The target was a winged helix-turn-helix transcriptional regulator from Pseudomonadota.

Target sequence: MKAIAHPLRLKILCVLGEDQVSVQEIVEAVGTSQSNISQHLAILRDKGILSARKDANRVFYRVSDRRTLRLILLMREVFCGIPAPT

Starting nanobody, numbered sequentially rather than by an antibody scheme: QVQLVESGGGSVQPGESLRLSCQASGRLSAFIALAWYRQAPGKQRELVARIMVGGSTKYGDSAWGRFTISRDNTRNTVYLQMTSLNVEDTAVYYCNGQRFGDGGPPEVVSYWGRGTQVTVSS

Modelled complex:
Amino acid sequence: MKAIAHPLRLKILCVLGEDQVSVQEIVEAVGTSQSNISQHLAILRDKGILSARKDANRVFYRVSDRRTLRLILLMREVFCGIPAPT
Amino acid sequence: QVQLVESGGGSVQPGESLRLSCQASGRLSAFIALAWYRQAPGKQRELVARIMVGGSTKYGDSAWGRFTISRDNTRNTVYLQMTSLNVEDTAVYYCNGQRFGDGGPPEVVSYWGRGTQVTVSS
């Protein structure tokens, strides 16, 4: 829980959701430097929350922890403000 | 300034298909989510389809199996392909984009297009 309380890490998790997203797409959606994003991605990976995959010259991240994924999907509706279907 | 402009609406007969387009003035990749909503007269606005920046989609109950949302980041355009249209699909269709607001919290701000009318009648 503490690892995901940081504002930028919360934004990263909102961007990822159930998807596999490239570092460039995360940077563009979050709107901060790539070095800043990479530092936070490394923290989340080291804690086992995210996993990374390389594909040629691109790196993709996804949420690897099933319990965290369920929380993130709920969080999108509550904290990130993404509307739910009615 | 962020702008979303819908096009492709019109009048069709039941059973026909229609493709809606939504052009963004900025980078489409800056949106966390892009969506189509609709509002029929006397009804509340409802989600039709949503696509996340990473590609996952969600469809509203009324759209399931008949509509497809897609995006083209190089054209800054999101699409709604509608098939097997019926009179109950008559509505104004709105493009919606969500991106993070200023500051630290992970709050998103919604941007709405003006809407495009879709009319299904025989």
């Amino acid at each position: 829980m503490k690892a995901i309380a940081h504002p930028l890490r919360l934004k990263i998790l909102c961007v990822l959701g159930e998807d596999q997203v490239s570092v460039q797409e995360i940077v563009e959606a979050v709107g901060t430097s790539q070095s800043n994003i990479s530092q936070h991605l490394a923290i989340l990976r080291d804690k086992g929350i995210l996993s990374a995959r390389k594909d040629a010259n691109r790196v993709f991240y996804r949420v690897s922890d099933r319990r965290t994924l369920r929380l993130i999907l709920l969080m999108r509706e509550v904290f990130c403000g993404i509307p739910a279907p009615t | 300034q962020v702008q979303l402009v819908e096009s492709g609406g019109g009048s069709v007969q039941p059973g026909e298909s229609l493709r809606l387009s939504c052009q963004a003035s900025g980078r489409l990749s800056a949106f966390i989510a892009l969506a189509w909503y609709r509002q029929a007269p006397g009804k509340q606005r409802e989600l039709v389809a949503r696509i996340m920046v990473g590609g996952s989609t969600k469809y509203g109950d009324s759209a399931w199996g008949r509509f497809t949302i897609s995006r083209d980041n190089t054209r800054n355009t999101v699409y709604l392909q509608m098939t097997s249209l019926n009179v109950e699909d008559t509505a104004v269709y709105y493009c919606n984009g969500q991106r993070f607001g200023d500051g630290g919290p992970p709050e998103v701000v919604s941007y709405w297009g003006r809407g495009t009318q879709v009319t299904v009648s025989s």

None of these binders was made or tested, so every structure and outcome is a computed prediction.

Changing alanine 30 to isoleucine and lysine 58 to glutamate left the nanobody a stronger predicted binder. In CDR2, Lys58 had lacked a stable partner, whereas Glu58 formed a salt bridge with target Arg76 and lay against target Pro85. Position 30, in CDR1, only grazed target Glu28 and Ala29 with either side chain. The charge reversal offered the more obvious explanation, but neither edit was tried alone. Both were kept in the template, the best design so far, on which each new variant was built.

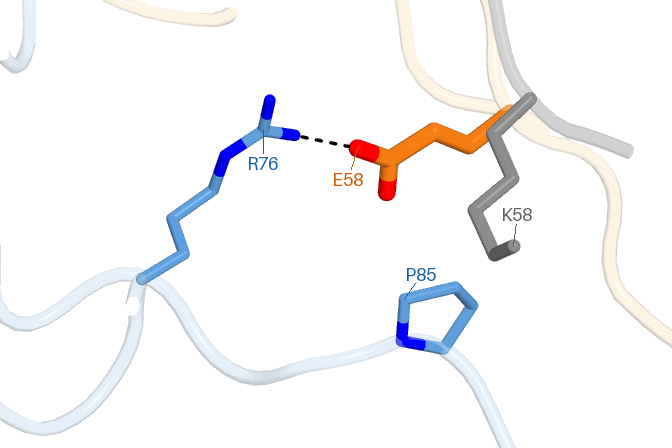
Lysine 58 to glutamate beside target Arg76 and Pro85, with the old side chain gray, the new one orange and target residues blue. Throughout, dashed lines are the polar contacts of just the one model drawn; the description keeps to bonds found in a majority of the models.

The next variant changed glycine 55 to tyrosine and serine 56 to valine, and was predicted to bind far more weakly than the template. In CDR2, Ser56 had rested against target Glu18 and hydrogen-bonded to target Asp19 through both side chain and backbone. Val56, lacking a hydroxyl, merely leaned on that aspartate, and Tyr55 lost the backbone hydrogen bond that Gly55 had made to it. Removing these polar partners probably outweighed the new contacts of binder Val53 and Gly54.

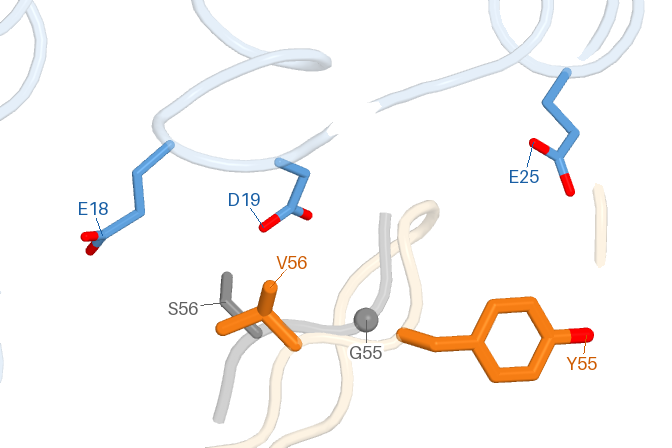
Serine 56 to valine and glycine 55 to tyrosine, with target Glu18, Asp19 and Glu25.

For the glutamine 98 to lysine variant, binding was expected to be stronger than the template's. Both side chains at this CDR3 position only skimmed the target around Gly81 and Ile82, so direct contact did not explain the gain. Elsewhere, binder Val53, Phe100 and Val108 gained packing against target Val15, Cys14 and Cys80, respectively, while CDR1 lost some contacts. Lys98 entered the template.

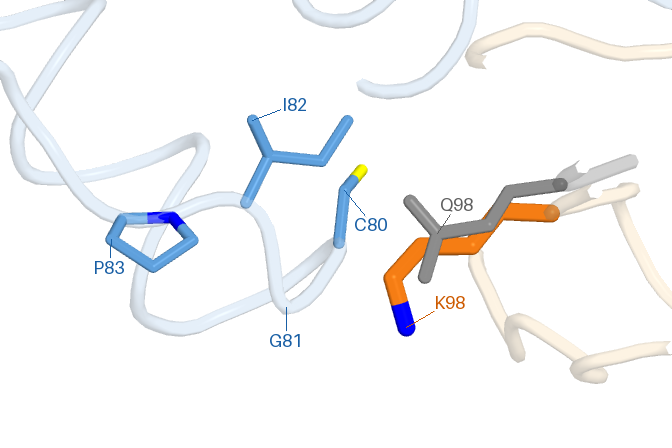
Glutamine 98 to lysine, near target Cys80, Gly81, Ile82 and Pro83.

Changing lysine 98 to threonine left a weaker binder in the prediction. The shorter Thr98 had no lasting contact with the target, and binder Val108 came away from target Cys80, although several polar contacts appeared elsewhere. Since that packing had arrived with lysine and left with it, Lys98 may have helped indirectly by positioning CDR3.

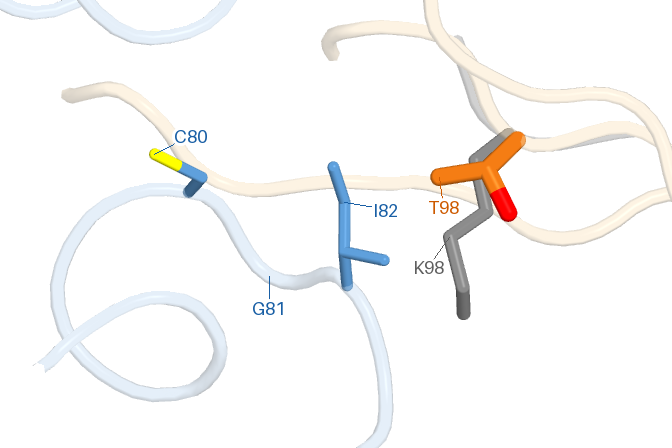
Lysine 98 to threonine, near target Cys80, Gly81 and Ile82.

Isoleucine 32 to threonine was evaluated with phenylalanine 100 to tyrosine, and modelled binding was about as strong as the template's. Thr32 loosened the contact that Ile32 had made with target Ile82. In CDR3, Phe100 had nestled among target Lys11, Cys14, Val15, Val30 and Cys80; Tyr100 kept the packing with Lys11 and Val15 and hydrogen-bonded to the Cys80 backbone. New polar contacts may have offset the lost packing. Neither edit was kept.

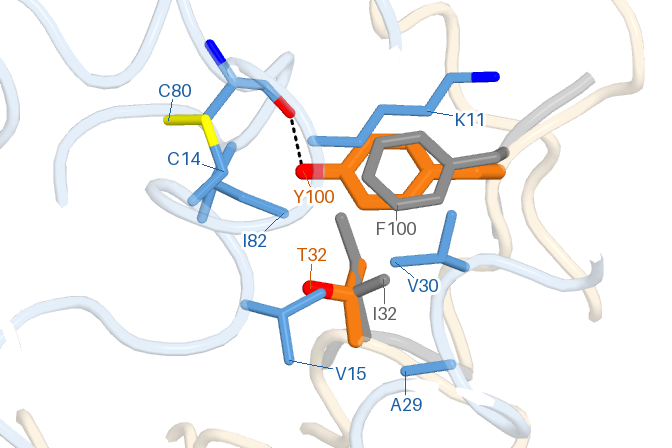
Phenylalanine 100 to tyrosine and isoleucine 32 to threonine, among target residues including Lys11, Val15, Cys80 and Ile82.

With glycine 55 to histidine and phenylalanine 100 to glutamine, expected binding was far weaker than the template's. Gln100 touched target Lys11 and hydrogen-bonded to its backbone, but abandoned the rest of the largely hydrophobic patch. His55 made only glancing contacts, and neighboring Ser56 lost its packing with target Glu18 and its backbone bond to target Asp19. Either the missing ring or the disturbed CDR2 could have been responsible.

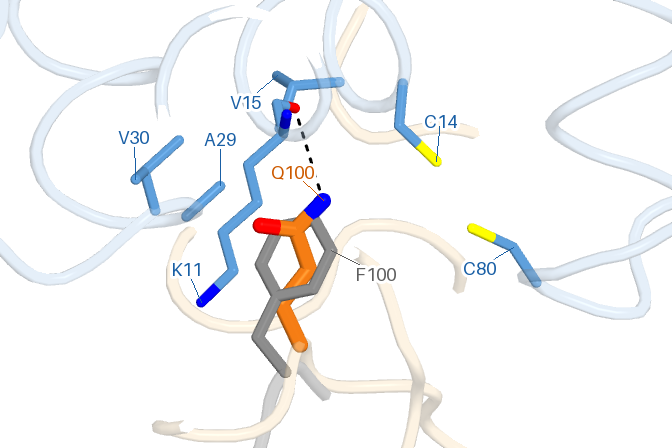
Phenylalanine 100 to glutamine, with target Lys11, Cys14, Val15, Val30 and Cys80.

Changing glycine 101 to alanine left an about equally good predicted binder. Both residues only brushed target Lys11, and no other contact changed. CDR3 apparently had room for the methyl group but no use for it, and the template kept glycine.

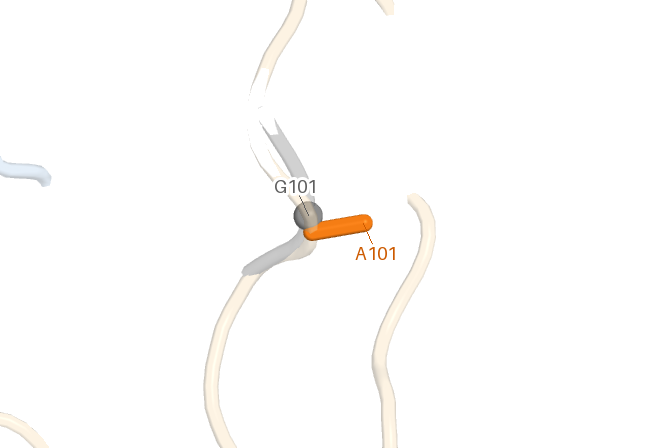
Glycine 101 to alanine, with no target residue close enough to be drawn.

A variant combining serine 29 to arginine with proline 106 to valine was computed to bind more strongly than the template. Ser29 had hydrogen-bonded to target Glu28, while the longer, positive Arg29 formed salt bridges with both Glu25 and Glu28, about a turn apart on a target helix. Val106 lay against target Leu10 and Lys11 as proline had, and binder Pro105 gained contact with target Pro7. Charge pairing was a plausible contributor, though this variant could not separate the edits. Both were carried forward.

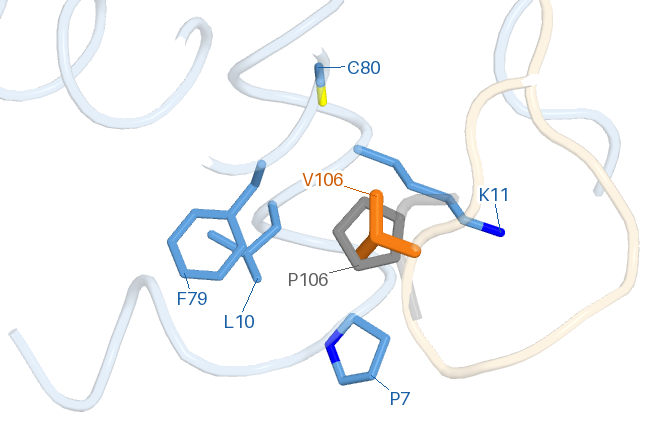
Proline 106 to valine, with target Pro7, Leu10, Lys11, Phe79 and Cys80.

For methionine 52 to asparagine with phenylalanine 100 to tryptophan, binding was expected to be weaker than the template's. Asn52 traded methionine's hydrophobic contact with target Ile82 for a hydrogen bond to target Arg76. The larger Trp100 reached target Cys14 and Cys80 but lost Val15. Binder Glu58 also came close to the like charge of target Glu18, which lost its packing with binder Ser56. Any of these changes could have contributed.

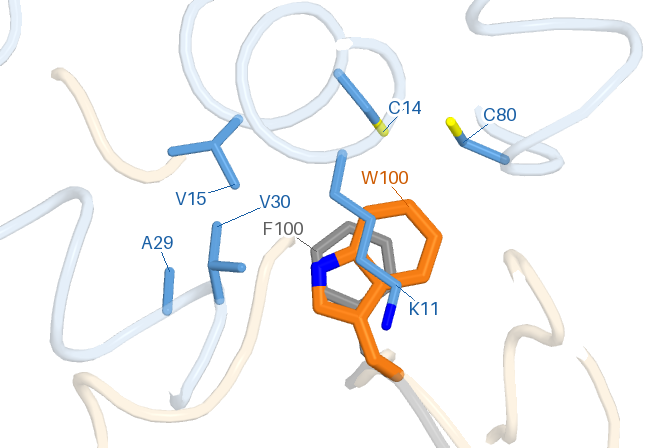
Phenylalanine 100 to tryptophan, with target Lys11, Cys14, Val15, Val30 and Cys80.

Changing isoleucine 32 to leucine and valine 106 to proline left predicted binding about the same, and the template stood. Leu32 sat more loosely against target Ile82, which binder Arg50 and Lys98 now contacted. The restored Pro106 kept target Leu10 and Lys11 and added Phe79, while binder Pro105 lost target Pro7. Either compact nonpolar residue seemed acceptable at position 106.

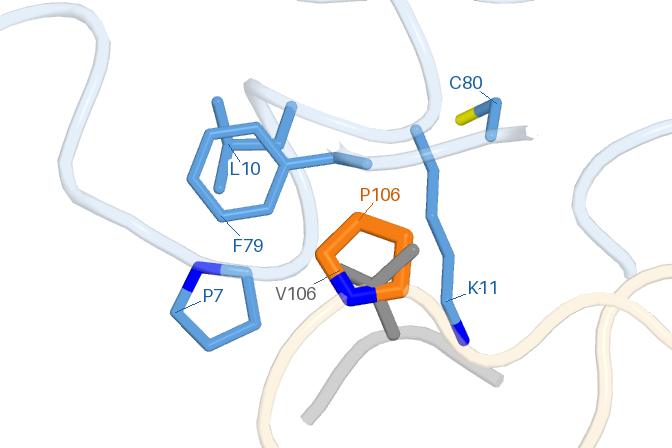
Valine 106 to proline, with target Pro7, Leu10, Lys11, Phe79 and Cys80.

Arginine 27 to serine was evaluated alone, and this binder was predicted to match the template. Ser27 gave up the salt bridge to target Glu28 without finding another partner. That bridge was apparently dispensable, perhaps because binder Arg29 already paired with the same glutamate. Arg27 stayed in the template.

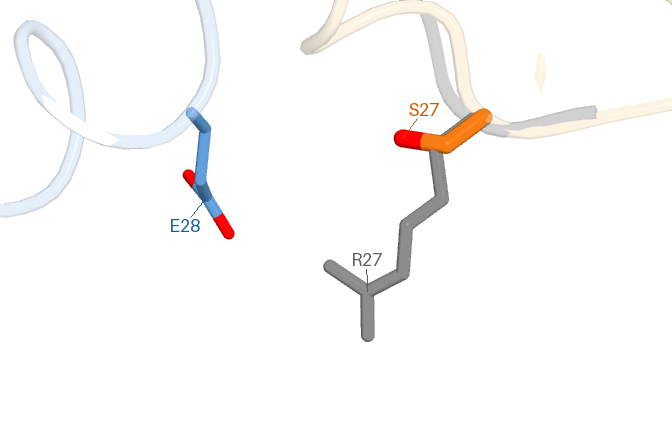
Arginine 27 to serine, beside target Glu28.

For the isoleucine 30 to valine variant, expected binding was on par with the template's. Both side chains only skirted target Glu28 and Ala29, so removing a carbon probably sacrificed little packing. The edit was not adopted.

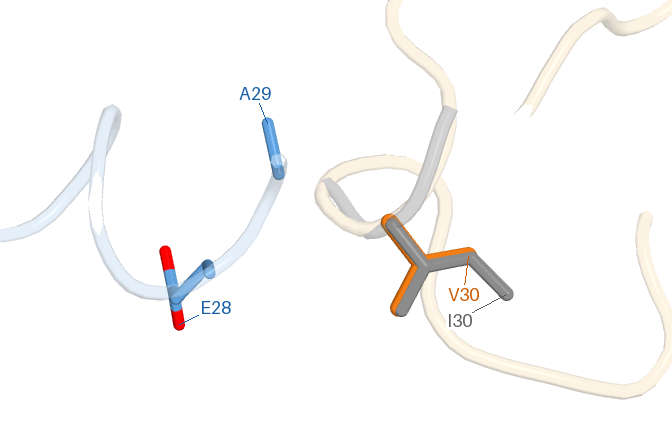
Isoleucine 30 to valine, beside target Glu28 and Ala29.

Changing glycine 54 to lysine and valine 108 to alanine left a far weaker predicted binder. Gly54 had lain lightly along the target loop from Asp19 to Val21. Lys54 pressed against target Asp19 and formed a salt bridge with target Glu25, but binder Ser56 lost its Glu18 packing and its backbone bond to Asp19, and binder Val53 left target Val15. Ala108 still touched target Cys80, which made disruption of CDR2 the likelier cause.

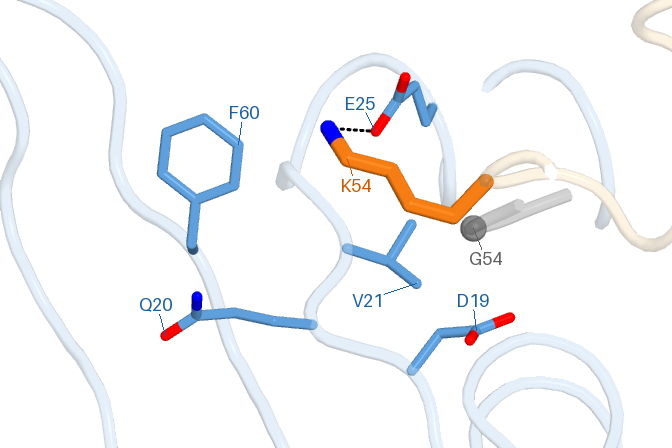
Glycine 54 to lysine, with target Asp19, Gln20, Val21 and Glu25.

Glycine 54 to glutamate, evaluated alone, gave far weaker modelled binding than the template. Glu54 contacted target Gly17, Asp19 and Val21 and hydrogen-bonded to the backbone of target Glu18. Meanwhile, binder Ser56 lost its packing with Glu18 and its hydrogen bonds to Asp19. Opposite charges at position 54 had now fared alike, suggesting that the difficulty lay in fitting a side chain into this turn.

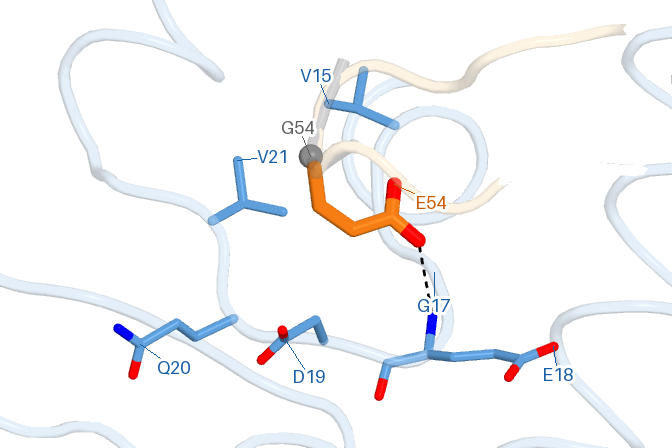
Glycine 54 to glutamate, with target Val15 and the stretch from Gly17 to Val21.

With isoleucine 30 to threonine, binding was expected to stay level with the template's. Threonine is branched like isoleucine but polar, and it made the same faint contact with target Glu28 and Ala29. Hydrophobicity seemed to matter little at this peripheral position, and Ile30 remained.

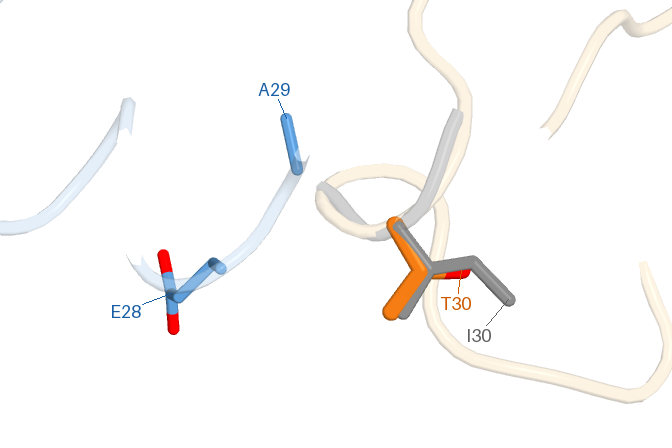
Isoleucine 30 to threonine, beside target Glu28 and Ala29.

Changing arginine 29 to alanine and glycine 101 to alanine left a binder predicted to be about as good as the template. Ala29 still lay against target Glu28 but lost the salt bridges to it and to Glu25. Ala101 again hardly reached target Lys11, and binder Val106 gained target Phe79. Because Ala101 had been neutral earlier, the result cast doubt on crediting the Arg29 salt bridges for the previous gain. Neither edit was kept.

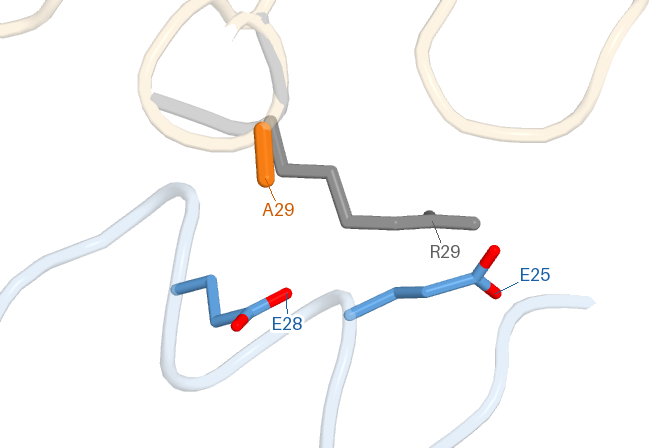
Arginine 29 to alanine, beside target Glu25 and Glu28.

Arginine 50 to lysine was evaluated with serine 56 to lysine, and the variant was computed to bind far more weakly than the template. Lys50 settled against target Ile82, which arginine had only grazed. Lys56 formed a salt bridge with target Glu18 but lost serine's hydrogen bonds to target Asp19. Although the edits were not separated, a long charged side chain appeared to be a poor substitute for those close polar contacts.

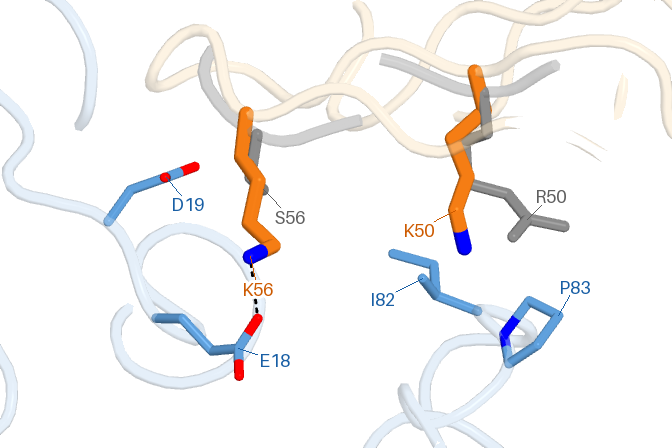
Serine 56 to lysine and arginine 50 to lysine, with target Glu18, Asp19, Ile82 and Pro83.

For isoleucine 30 to lysine with valine 108 to leucine, expected binding was weaker than the template's. Lys30 stayed at the fringe of target Glu28 and Ala29. Leu108 kept target Cys80 and added Ile82, while binder Val53 lost target Val15. The larger leucine may have shifted the fit, but the contacts gave no clear explanation.

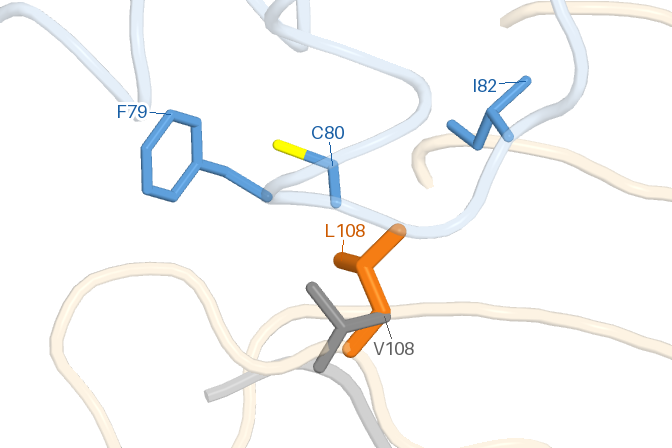
Valine 108 to leucine, with target Phe79, Cys80 and Ile82.

Changing glycine 54 to leucine and valine 108 to threonine left a far weaker binder in the prediction. Leu54 lodged among target Val15, Val21, Glu25 and Ala29, and Thr108 added a hydrogen bond to the backbone of target Cys80. However, binder Ser56 lost its packing with target Glu18, and binder Arg27 and Arg29 lost contacts with target Glu28. Bulk at position 54 again seemed to gain local contacts at the expense of the wider fit.

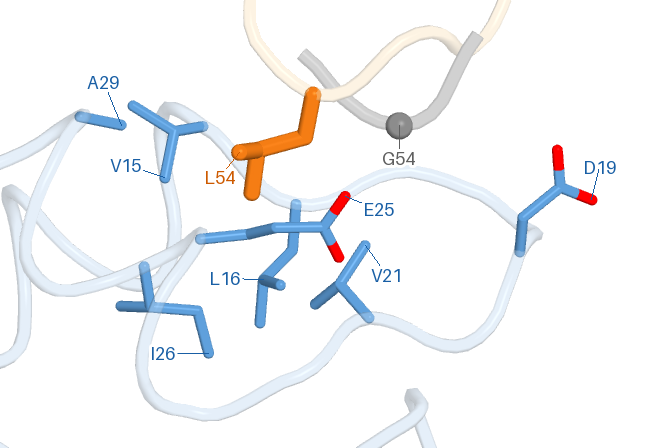
Glycine 54 to leucine, with target Val15, Asp19, Val21, Glu25 and Ala29.

The best design overall carried serine 29 to arginine, alanine 30 to isoleucine, lysine 58 to glutamate, glutamine 98 to lysine and proline 106 to valine. It was predicted to bind far more strongly than the starting nanobody, and its interface was modelled with confidence.

Final sequence: QVQLVESGGGSVQPGESLRLSCQASGRLRIFIALAWYRQAPGKQRELVARIMVGGSTEYGDSAWGRFTISRDNTRNTVYLQMTSLNVEDTAVYYCNGKRFGDGGPVEVVSYWGRGTQVTVSS

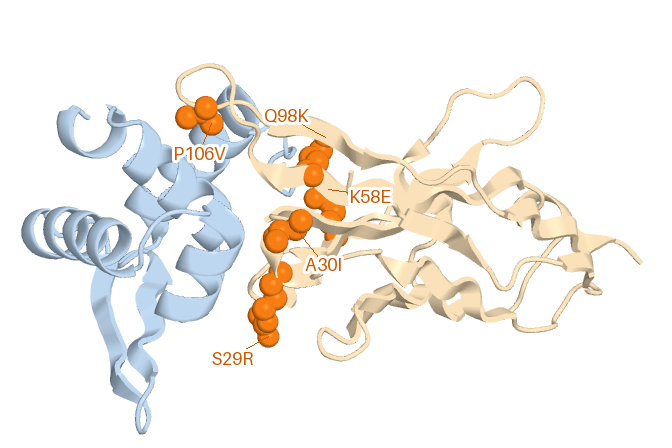
The whole final complex, with the target pale blue, the binder pale orange and the side chains that differ from the start as orange spheres.

Against this target, the predictions most clearly favored a compact CDR2 turn, with glycines at 54 and 55 and Ser56 resting on target Glu18 while hydrogen-bonding to target Asp19. Every variant that enlarged one of these residues fared far worse, although only glutamate 54 was tried alone.

They also favored nonpolar contacts: Phe100 against target Lys11, Val15 and Val30, Val53 against target Val15, Ile32 and Met52 against target Ile82, valine or proline at 106 against target Leu10 and Lys11, and Val108 against target Cys80. In paired edits, position 100 tolerated tyrosine, whereas variants with glutamine or tryptophan lost ground. Lysine was preferred to glutamine or threonine at 98 despite little direct contact. Glu58 and Arg29 each arrived in an improved pair, but the Glu58 salt bridge did not persist in the final model, and either CDR1 arginine could be replaced with little effect. Position 30 accepted isoleucine, valine or threonine. Above all, the predictions argued against added bulk in the CDR2 turn, even when it brought a new salt bridge or more packing.